# Fitting a minibinder to a Dendrobium beta-barrel protein

A lysine, next in sequence to an arginine and a glutamine, stands out on a loop of this binding site. The target is the retrovirus-related Pol polyprotein from transposon TNT 1-94-like beta-barrel domain-containing protein of Dendrobium catenatum, possibly just one domain of it. All structures and binding changes here are computed, and none is measured in the lab.

Target sequence: MNDWILDSGASSHLTSDPTNLQQSAPYTGYDSISIANGSNMSIQNSGQGLLPLPESQRKLYLKQIYHVPSLNHNLLSVSSLASDNNISISFTPNEFIIKSLQDNRVLLRGPKLNGLNHIKTPVRCNKAGLTPSGSTNS

Starting binder, 91 residues: QLSSELFENEETNIVDVVNVLKVPKSEKDGEKKSKRLHKKFVKKNFPDAKSIKYEYDSVKDGDNIVYIASARIPKSEGPDLDDFEFVEIEV

The predicted pose of the binder on its target:
Amino acid sequence: MNDWILDSGASSHLTSDPTNLQQSAPYTGYDSISIANGSNMSIQNSGQGLLPLPESQRKLYLKQIYHVPSLNHNLLSVSSLASDNNISISFTPNEFIIKSLQDNRVLLRGPKLNGLNHIKTPVRCNKAGLTPSGSTNS
Amino acid sequence: QLSSELFENEETNIVDVVNVLKVPKSEKDGEKKSKRLHKKFVKKNFPDAKSIKYEYDSVKDGDNIVYIASARIPKSEGPDLDDFEFVEIEV
């Protein structure tokens, strides 16, 4: 299972794993990722991707993912996920619920674990995945 | 432009074969094209599959529509995944 954390404070989807990116390209912008301790983390690549859900065959579209090698967790932007996929994401003290706004079906219901809202996803297992390269030599 | 993904759930022994087709909103038959190409892709890459569950979806992305087609196939009805590579299809 791959693990993503819903983050209401994130403006973009972030991953440390470059295999999560389709059509990956080197990041040429000037933005960096700021974390609570005042440190900044570099964005190496950007691309698009899919979020498979554990209990639904529907895939959510990740329009823009930044590859940030120094992250400890994959982060999903709540605002981007909701707006790009026409879904609602609701939070209660003990769980979160993702619903399709098109047909009002529940796509995923998950418990909060240790204060975090995790989405466990099926593992990508084919060689068609693109591996971003920041290195020109091995 | 057709991309492909393969997801495996080891707990259920289901493989999920996904194609993504991104086309301009002006393209009249994008949904039909996505379904046709996906079924062709699945038949080419999983010729022995008999228990296939299809699902189709679309999302807007600027001036484009992104069509997402998914096929869930029992792992036992597919090729050995250890050395698996997709066979491309003509778009």

The lysine is target K59. In the starting model, binder F7, V18 and I68 lie against it, and binder D16 pairs with its charge. Every replacement below is in the binder, and each mutant is compared with the baseline, the best design so far.

## Y54->P

What does proline do in place of this strand 3 tyrosine?

Prediction: Y54->P leaves expected affinity about the same, and the baseline stays. Both residues only graze target Q57, so the tyrosine ring probably contributes little. Binder F7 gains contact with target L50 while V18 loses it.

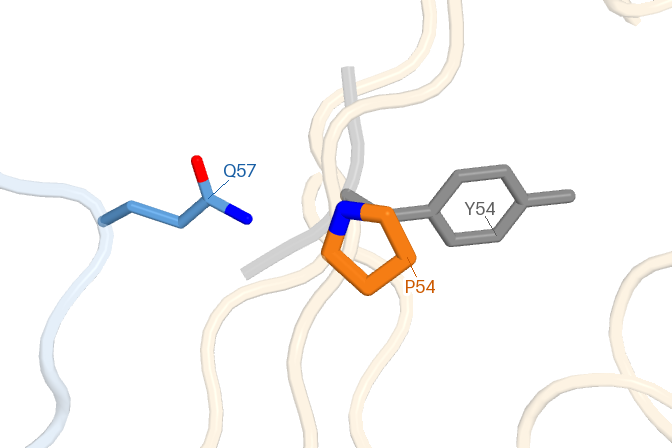
Y54->P near target Q57, with the old side chain gray, the new one orange and target residues blue. The close-ups each come from a single predicted structure, whose polar contacts are dashed; the discussion ignores those that don't recur across predictions.

## S3->I/N13->G/D82->G

How does an isoleucine in strand 1 fare alongside glycines in strand 2 and a loop?

Prediction: S3->I/N13->G/D82->G is a better predicted binder and becomes the baseline. Serine barely reaches target Q22, whereas the larger isoleucine rests against Q22 and Q23. Position 13 has no steady contact either way, and position 82 loses a faint one with target K127. The added packing may contribute, but no replacement here is tested alone.

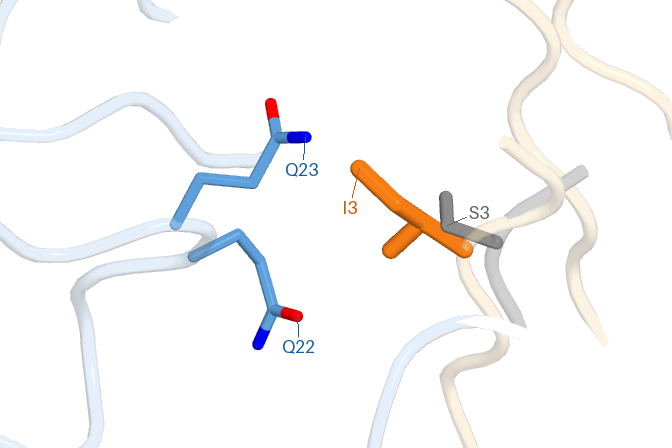
S3->I beside target Q22 and Q23.

## E5->L/E8->F/V59->I

What follows when two strand 1 glutamates turn hydrophobic and a strand 3 valine grows?

Prediction: E5->L/E8->F/V59->I is expected to reduce affinity sharply and is dropped. Leucine reaches target L50 but cannot keep E5's hydrogen bond to target Q22 or its salt bridge with R124. F8 retains the backbone bond to target V123, and I59 still meets Y61. The pose shifts, perhaps because those polar links help position strand 1.

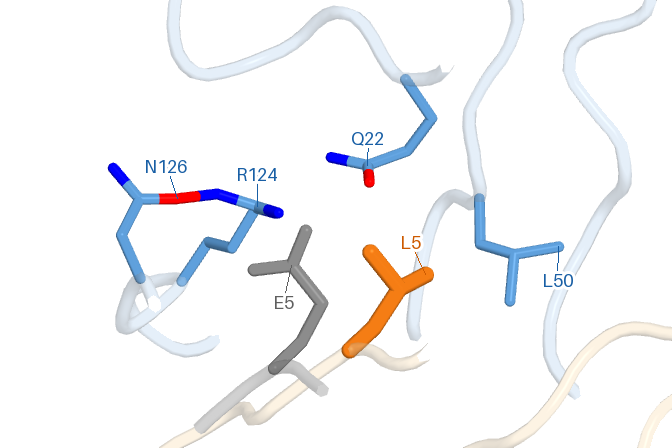
E5->L among target Q22, L50, R124 and N126.

## N9->D/D61->N/L81->F

Does it matter if strand 1 gains an acid, strand 3 loses one and a loop turns aromatic?

Prediction: N9->D/D61->N/L81->F is a far poorer predicted binder, so the baseline stands. Aspartate lacks the amide donor of N9, and the hydrogen bond to the backbone of target P54 disappears. N61 trades a salt bridge with target K63 for a hydrogen bond and no longer bonds to Y61. F81 loses a faint contact with target C125, and the pose moves. Either polar change could be responsible.

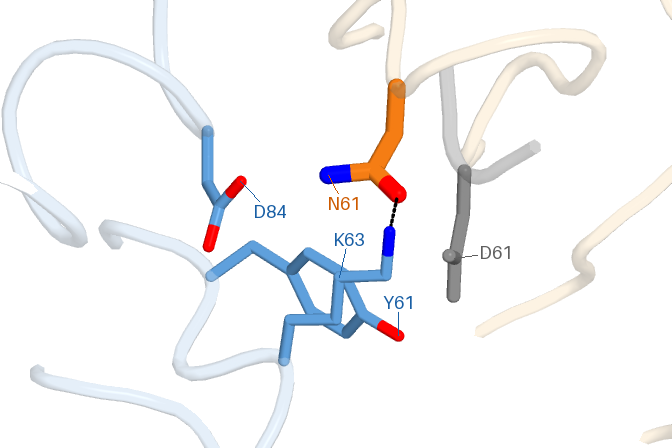
D61->N with target Y61, K63 and D84.

## D16->T/V20->I/E55->D

What comes of these modest size and charge changes in strands 2 and 3?

Prediction: D16->T/V20->I/E55->D is expected to hurt badly and is discarded. The model cannot place this mutant reliably, so its contacts are unknown. In the baseline, D16 pairs with target K59, V20 meets L50 and E55 lies against Q57. Neutral threonine cannot form that salt bridge, which is one possible cause.

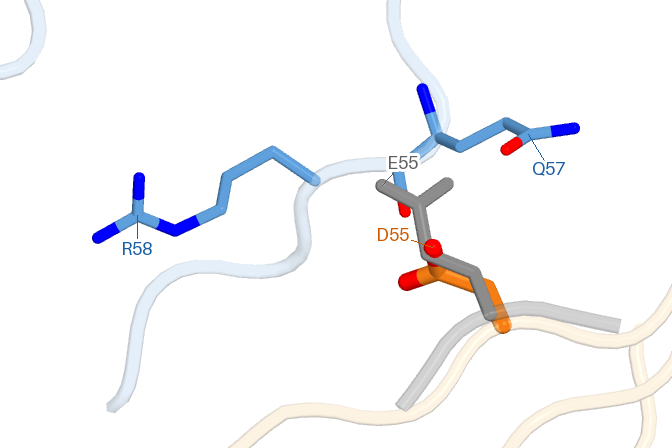
E55->D near target Q57 and R58.

## G78->L

What happens when a loop glycine acquires a bulky side chain?

Prediction: G78->L is predicted to weaken binding and is not kept. Neither residue steadily touches the target, yet binder F7 and I68 lose contact with target K59, and K53 loses its backbone bond to Q57. The loop may need glycine's flexibility, though the contacts do not establish this.

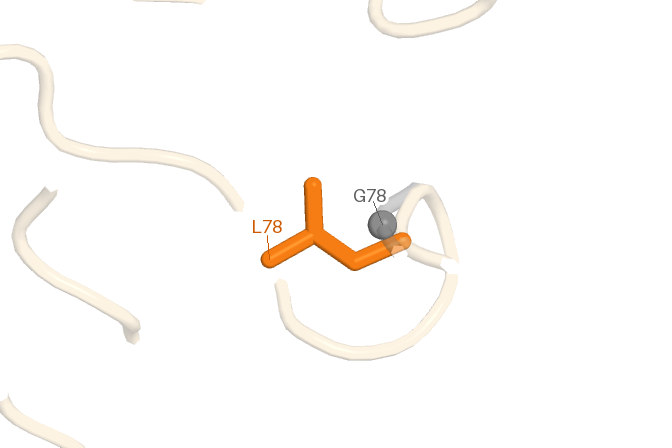
G78->L, with no target residue close enough to draw.

## I14->L

What happens when a strand 2 isoleucine becomes its isomer?

Prediction: I14->L is expected to enhance affinity, and this mutant is the new baseline. Neither side chain makes steady contact with the target, so the contacts leave the gain unexplained.

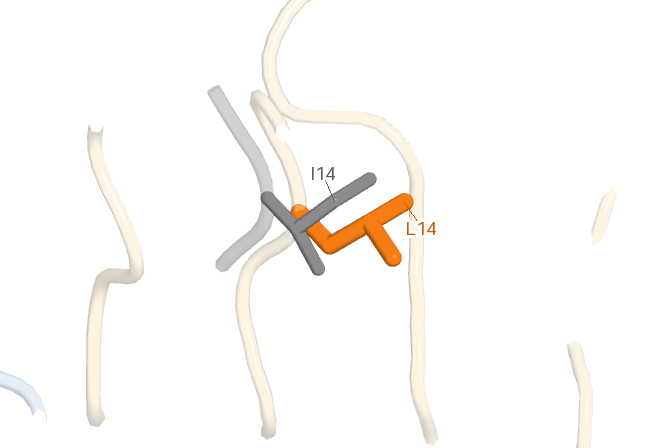
I14->L, with no target residue close enough to draw.

## Q1->T/I3->Y/E8->M

How do three replacements in and just before strand 1 fare?

Prediction: Q1->T/I3->Y/E8->M makes little difference to predicted binding and is not adopted. T1 brushes target Q23, while Y3 keeps contact with Q22 but gives up Q23. M8 preserves the backbone bond to target V123 and adds packing against C125. Glutamate therefore seems dispensable at position 8.

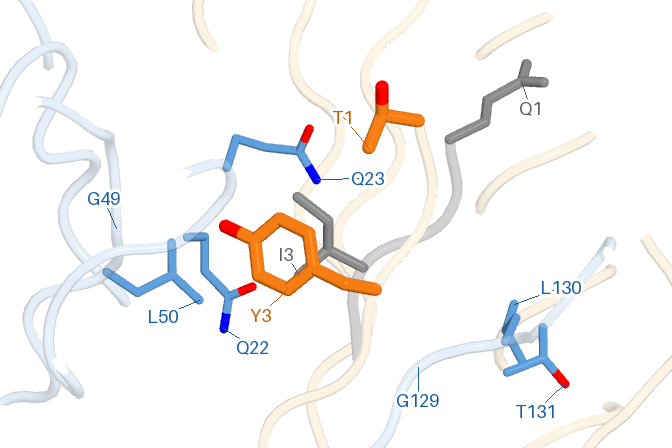
I3->Y and Q1->T with target Q22, Q23 and nearby residues.

## L2->E/E8->P/K53->R

What about a proline in strand 1, with an acid near the terminus and an arginine in strand 3?

Prediction: L2->E/E8->P/K53->R is a poorer predicted binder and is set aside. Proline has no backbone NH to donate, and the bond from position 8 to target V123 is lost. Position 2 stays clear of the target, and R53 keeps the backbone bond to Q57. The broken backbone pairing is the likeliest cause.

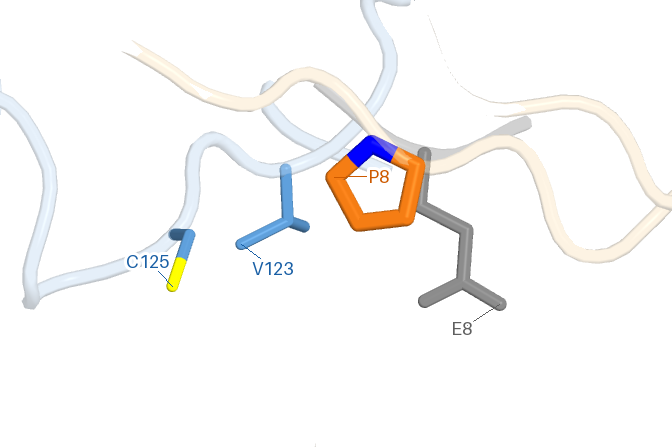
E8->P beside target V123 and C125.

## D16->W

How does tryptophan compare with aspartate in strand 2?

Prediction: D16->W is predicted to weaken binding greatly, leaving the baseline in place. The large ring reaches target P52, K59 and P122 but forfeits the salt bridge with K59. Binder F7 and I68 also lose that lysine, and N9 loses its bond to target P54. This lone replacement suggests that a small acid fits here better than aromatic bulk.

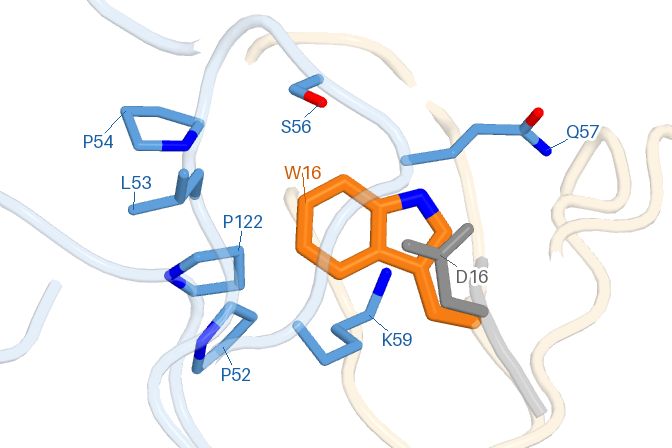
D16->W among target P52, K59, P122 and their neighbors.

## I3->R

What does a positive charge do early in strand 1?

Prediction: I3->R has about the same expected affinity, and isoleucine stays. Arginine lies against target Q23 but leaves Q22, as does the hydrogen bond from binder E5. Position 3 appears to accept varied large side chains, and that hydrogen bond seems inessential.

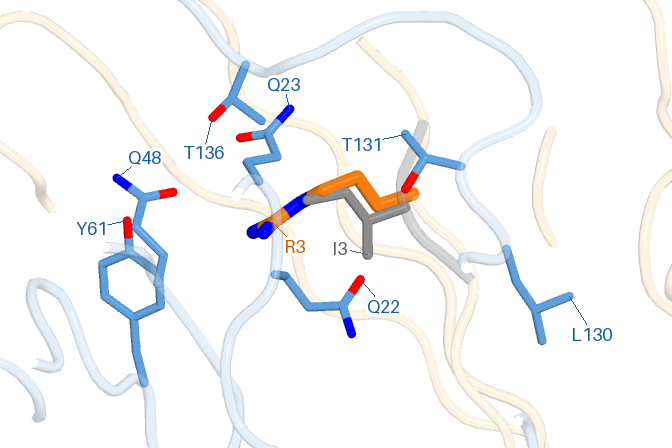
I3->R near target Q22, Q23 and surrounding residues.

## L2->T/S70->Q/F84->D

What follows from a longer side chain in strand 4 and two more polar loop residues?

Prediction: L2->T/S70->Q/F84->D is expected to hurt considerably and is rejected. S70 nestles against target Q57 and hydrogen bonds to it. Glutamine bonds to the Q57 backbone but extends to K59. D84 loses light contacts with target N126, K127 and A128, and T2 has no steady ones. The pose shifts, possibly through crowding at position 70, though that replacement is not isolated.

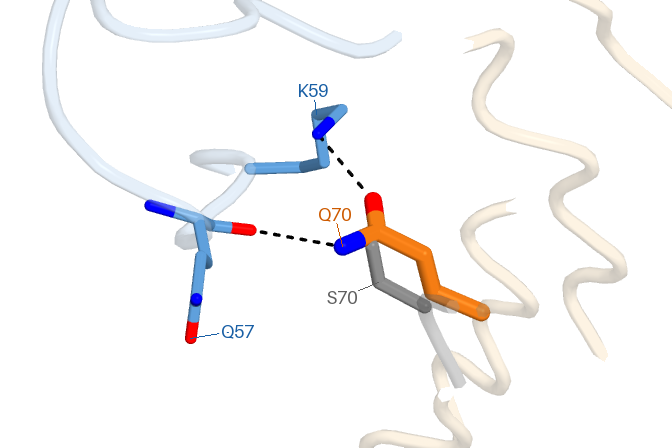
S70->Q with target Q57 and K59.

## F7->E/K53->Y/I89->L

How does an acid in strand 1 fare with a strand 3 tyrosine and a loop leucine?

Prediction: F7->E/K53->Y/I89->L is a much poorer predicted binder and goes no further. F7 spans target L50, P52, K59 and R124. Glutamate gains a salt bridge with K59 but loses L50 and R124. Y53 keeps the backbone bond to target Q57, and position 89 remains out of contact. A new charge pair probably cannot make up for the ring's broad packing.

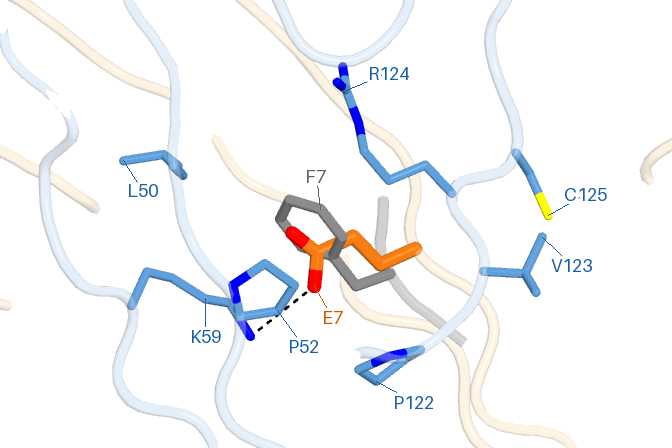
F7->E among target L50, P52, K59, R124 and their neighbors.

## E5->L/V66->N/E88->Y

What happens with leucine in strand 1, asparagine in strand 4 and tyrosine in a loop?

Prediction: E5->L/V66->N/E88->Y is expected to reduce affinity steeply, and the baseline holds. L5 again lacks the salt bridge with target R124. N66 swaps packing on target Y61 for a hydrogen bond, and Y88 meets K127. The pose slips, with binder L6 pairing to target N126 instead of C125. Both E5->L mutants shift, which implicates that replacement without proving its role.

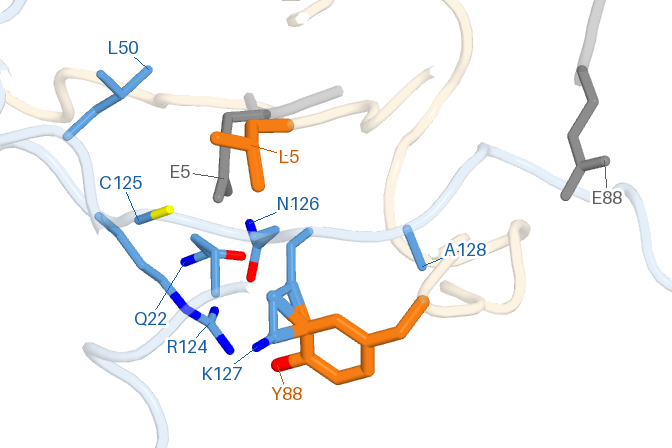
E5->L and E88->Y near target Q22, L50, R124 and K127.

## I3->R/D16->G/E90->K

What do added positive charges in strand 1 and a loop do together with a strand 2 glycine?

Prediction: I3->R/D16->G/E90->K is predicted to weaken binding severely and is not retained. No dependable pose emerges. I3->R changes little alone, and E90 has no steady target contact, so suspicion falls on losing D16's salt bridge with target K59. That fits the threonine and tryptophan mutants too.

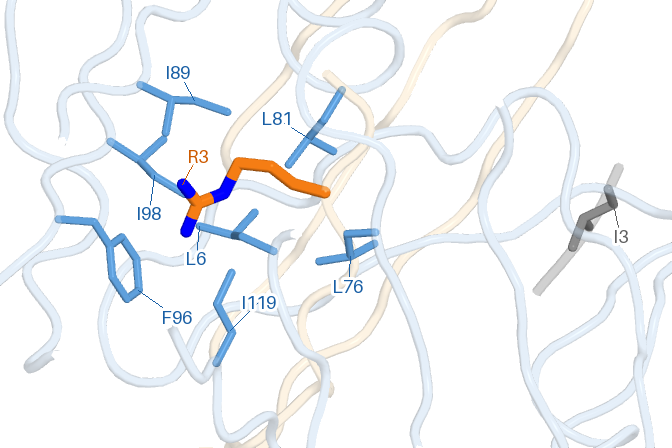
I3->R with the mutant laid onto the earlier design's pose, near target residues including L76, L81 and F96.

## K53->R

What does this strand 3 replacement do by itself?

Prediction: K53->R leaves predicted binding essentially unchanged, so lysine remains. Both residues bond to target Q57 through the backbone, which likely makes the side chain secondary. This points away from K53->R as the cause of the earlier loss with E8->P.

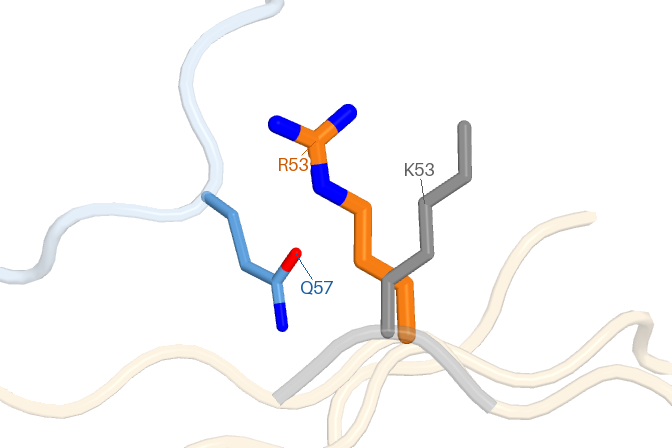
K53->R beside target Q57.

## L6->A

What is the effect of trimming this strand 1 leucine?

Prediction: L6->A is expected neither to help nor to hurt, and is not carried forward. Alanine loses the packing on target C125 but keeps their backbone pairing and adds a bond to N126. Binder F84 also pairs with target K127, so new contacts may offset the missing bulk.

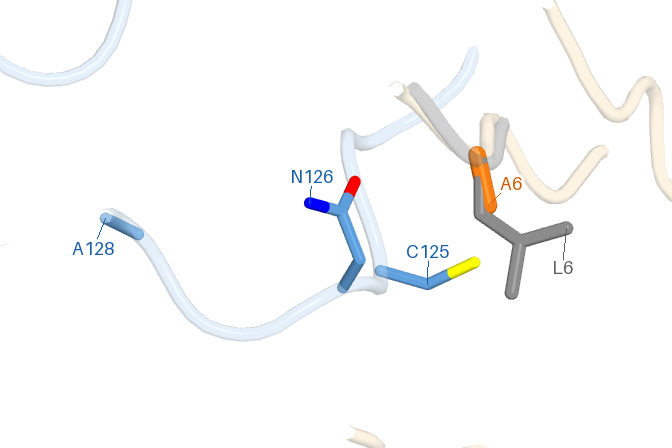
L6->A with target C125, N126 and A128.

## K22->R

How does arginine compare with lysine in strand 2?

Prediction: K22->R is about as good a predicted binder as the baseline, which stays. Lysine only skims target Q48 and Y61, while arginine hydrogen bonds to Y61. The new bond brings no clear gain.

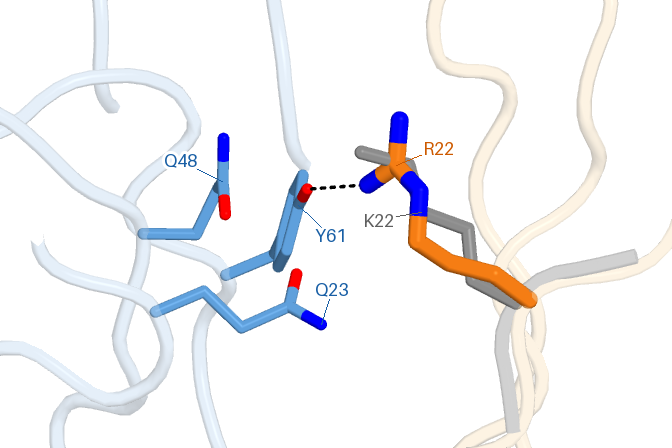
K22->R near target Q23, Q48 and Y61.

## The resulting design

The best design carries S3->I/N13->G/I14->L/D82->G. It is a far better predicted binder than the start, and its interface is modelled with confidence.

Final sequence: QLISELFENEETGLVDVVNVLKVPKSEKDGEKKSKRLHKKFVKKNFPDAKSIKYEYDSVKDGDNIVYIASARIPKSEGPDLGDFEFVEIEV

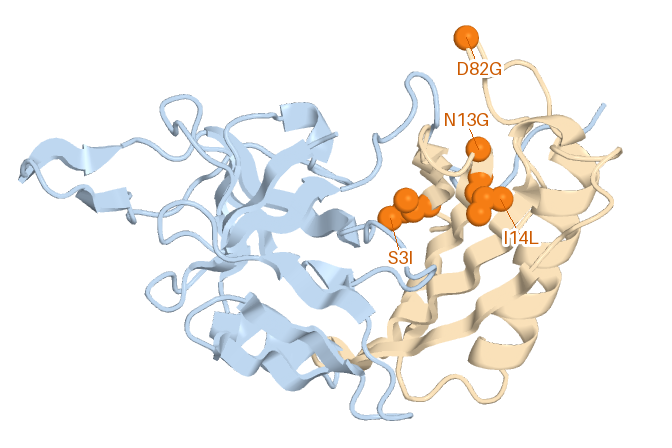
The final complex, with the target pale blue, the binder pale orange and side chains that differ from the start as orange spheres.

## What this target wants

The predictions favor a small acid at binder position 16 to pair with target K59, and an aromatic ring at 7 covering target L50, P52, K59 and R124. Hydrophobic binder V18, V20 and I68 complete that patch. Positions 6 and 8 need backbones able to pair with target C125 and V123, while their side chains seem freer, as do those at 3 and 53.

Mutants with several replacements also support, less firmly, glutamate at 5 for target R124, asparagine at 9 for the P54 backbone, aspartate at 61 for K63 and Y61, and a small serine at 70 for Q57. Away from the interface, the predictions prefer leucine at 14 and glycine at 78. They argue against proline at 8, bulk at 16, and trading the salt bridges or the F7 ring for new contacts.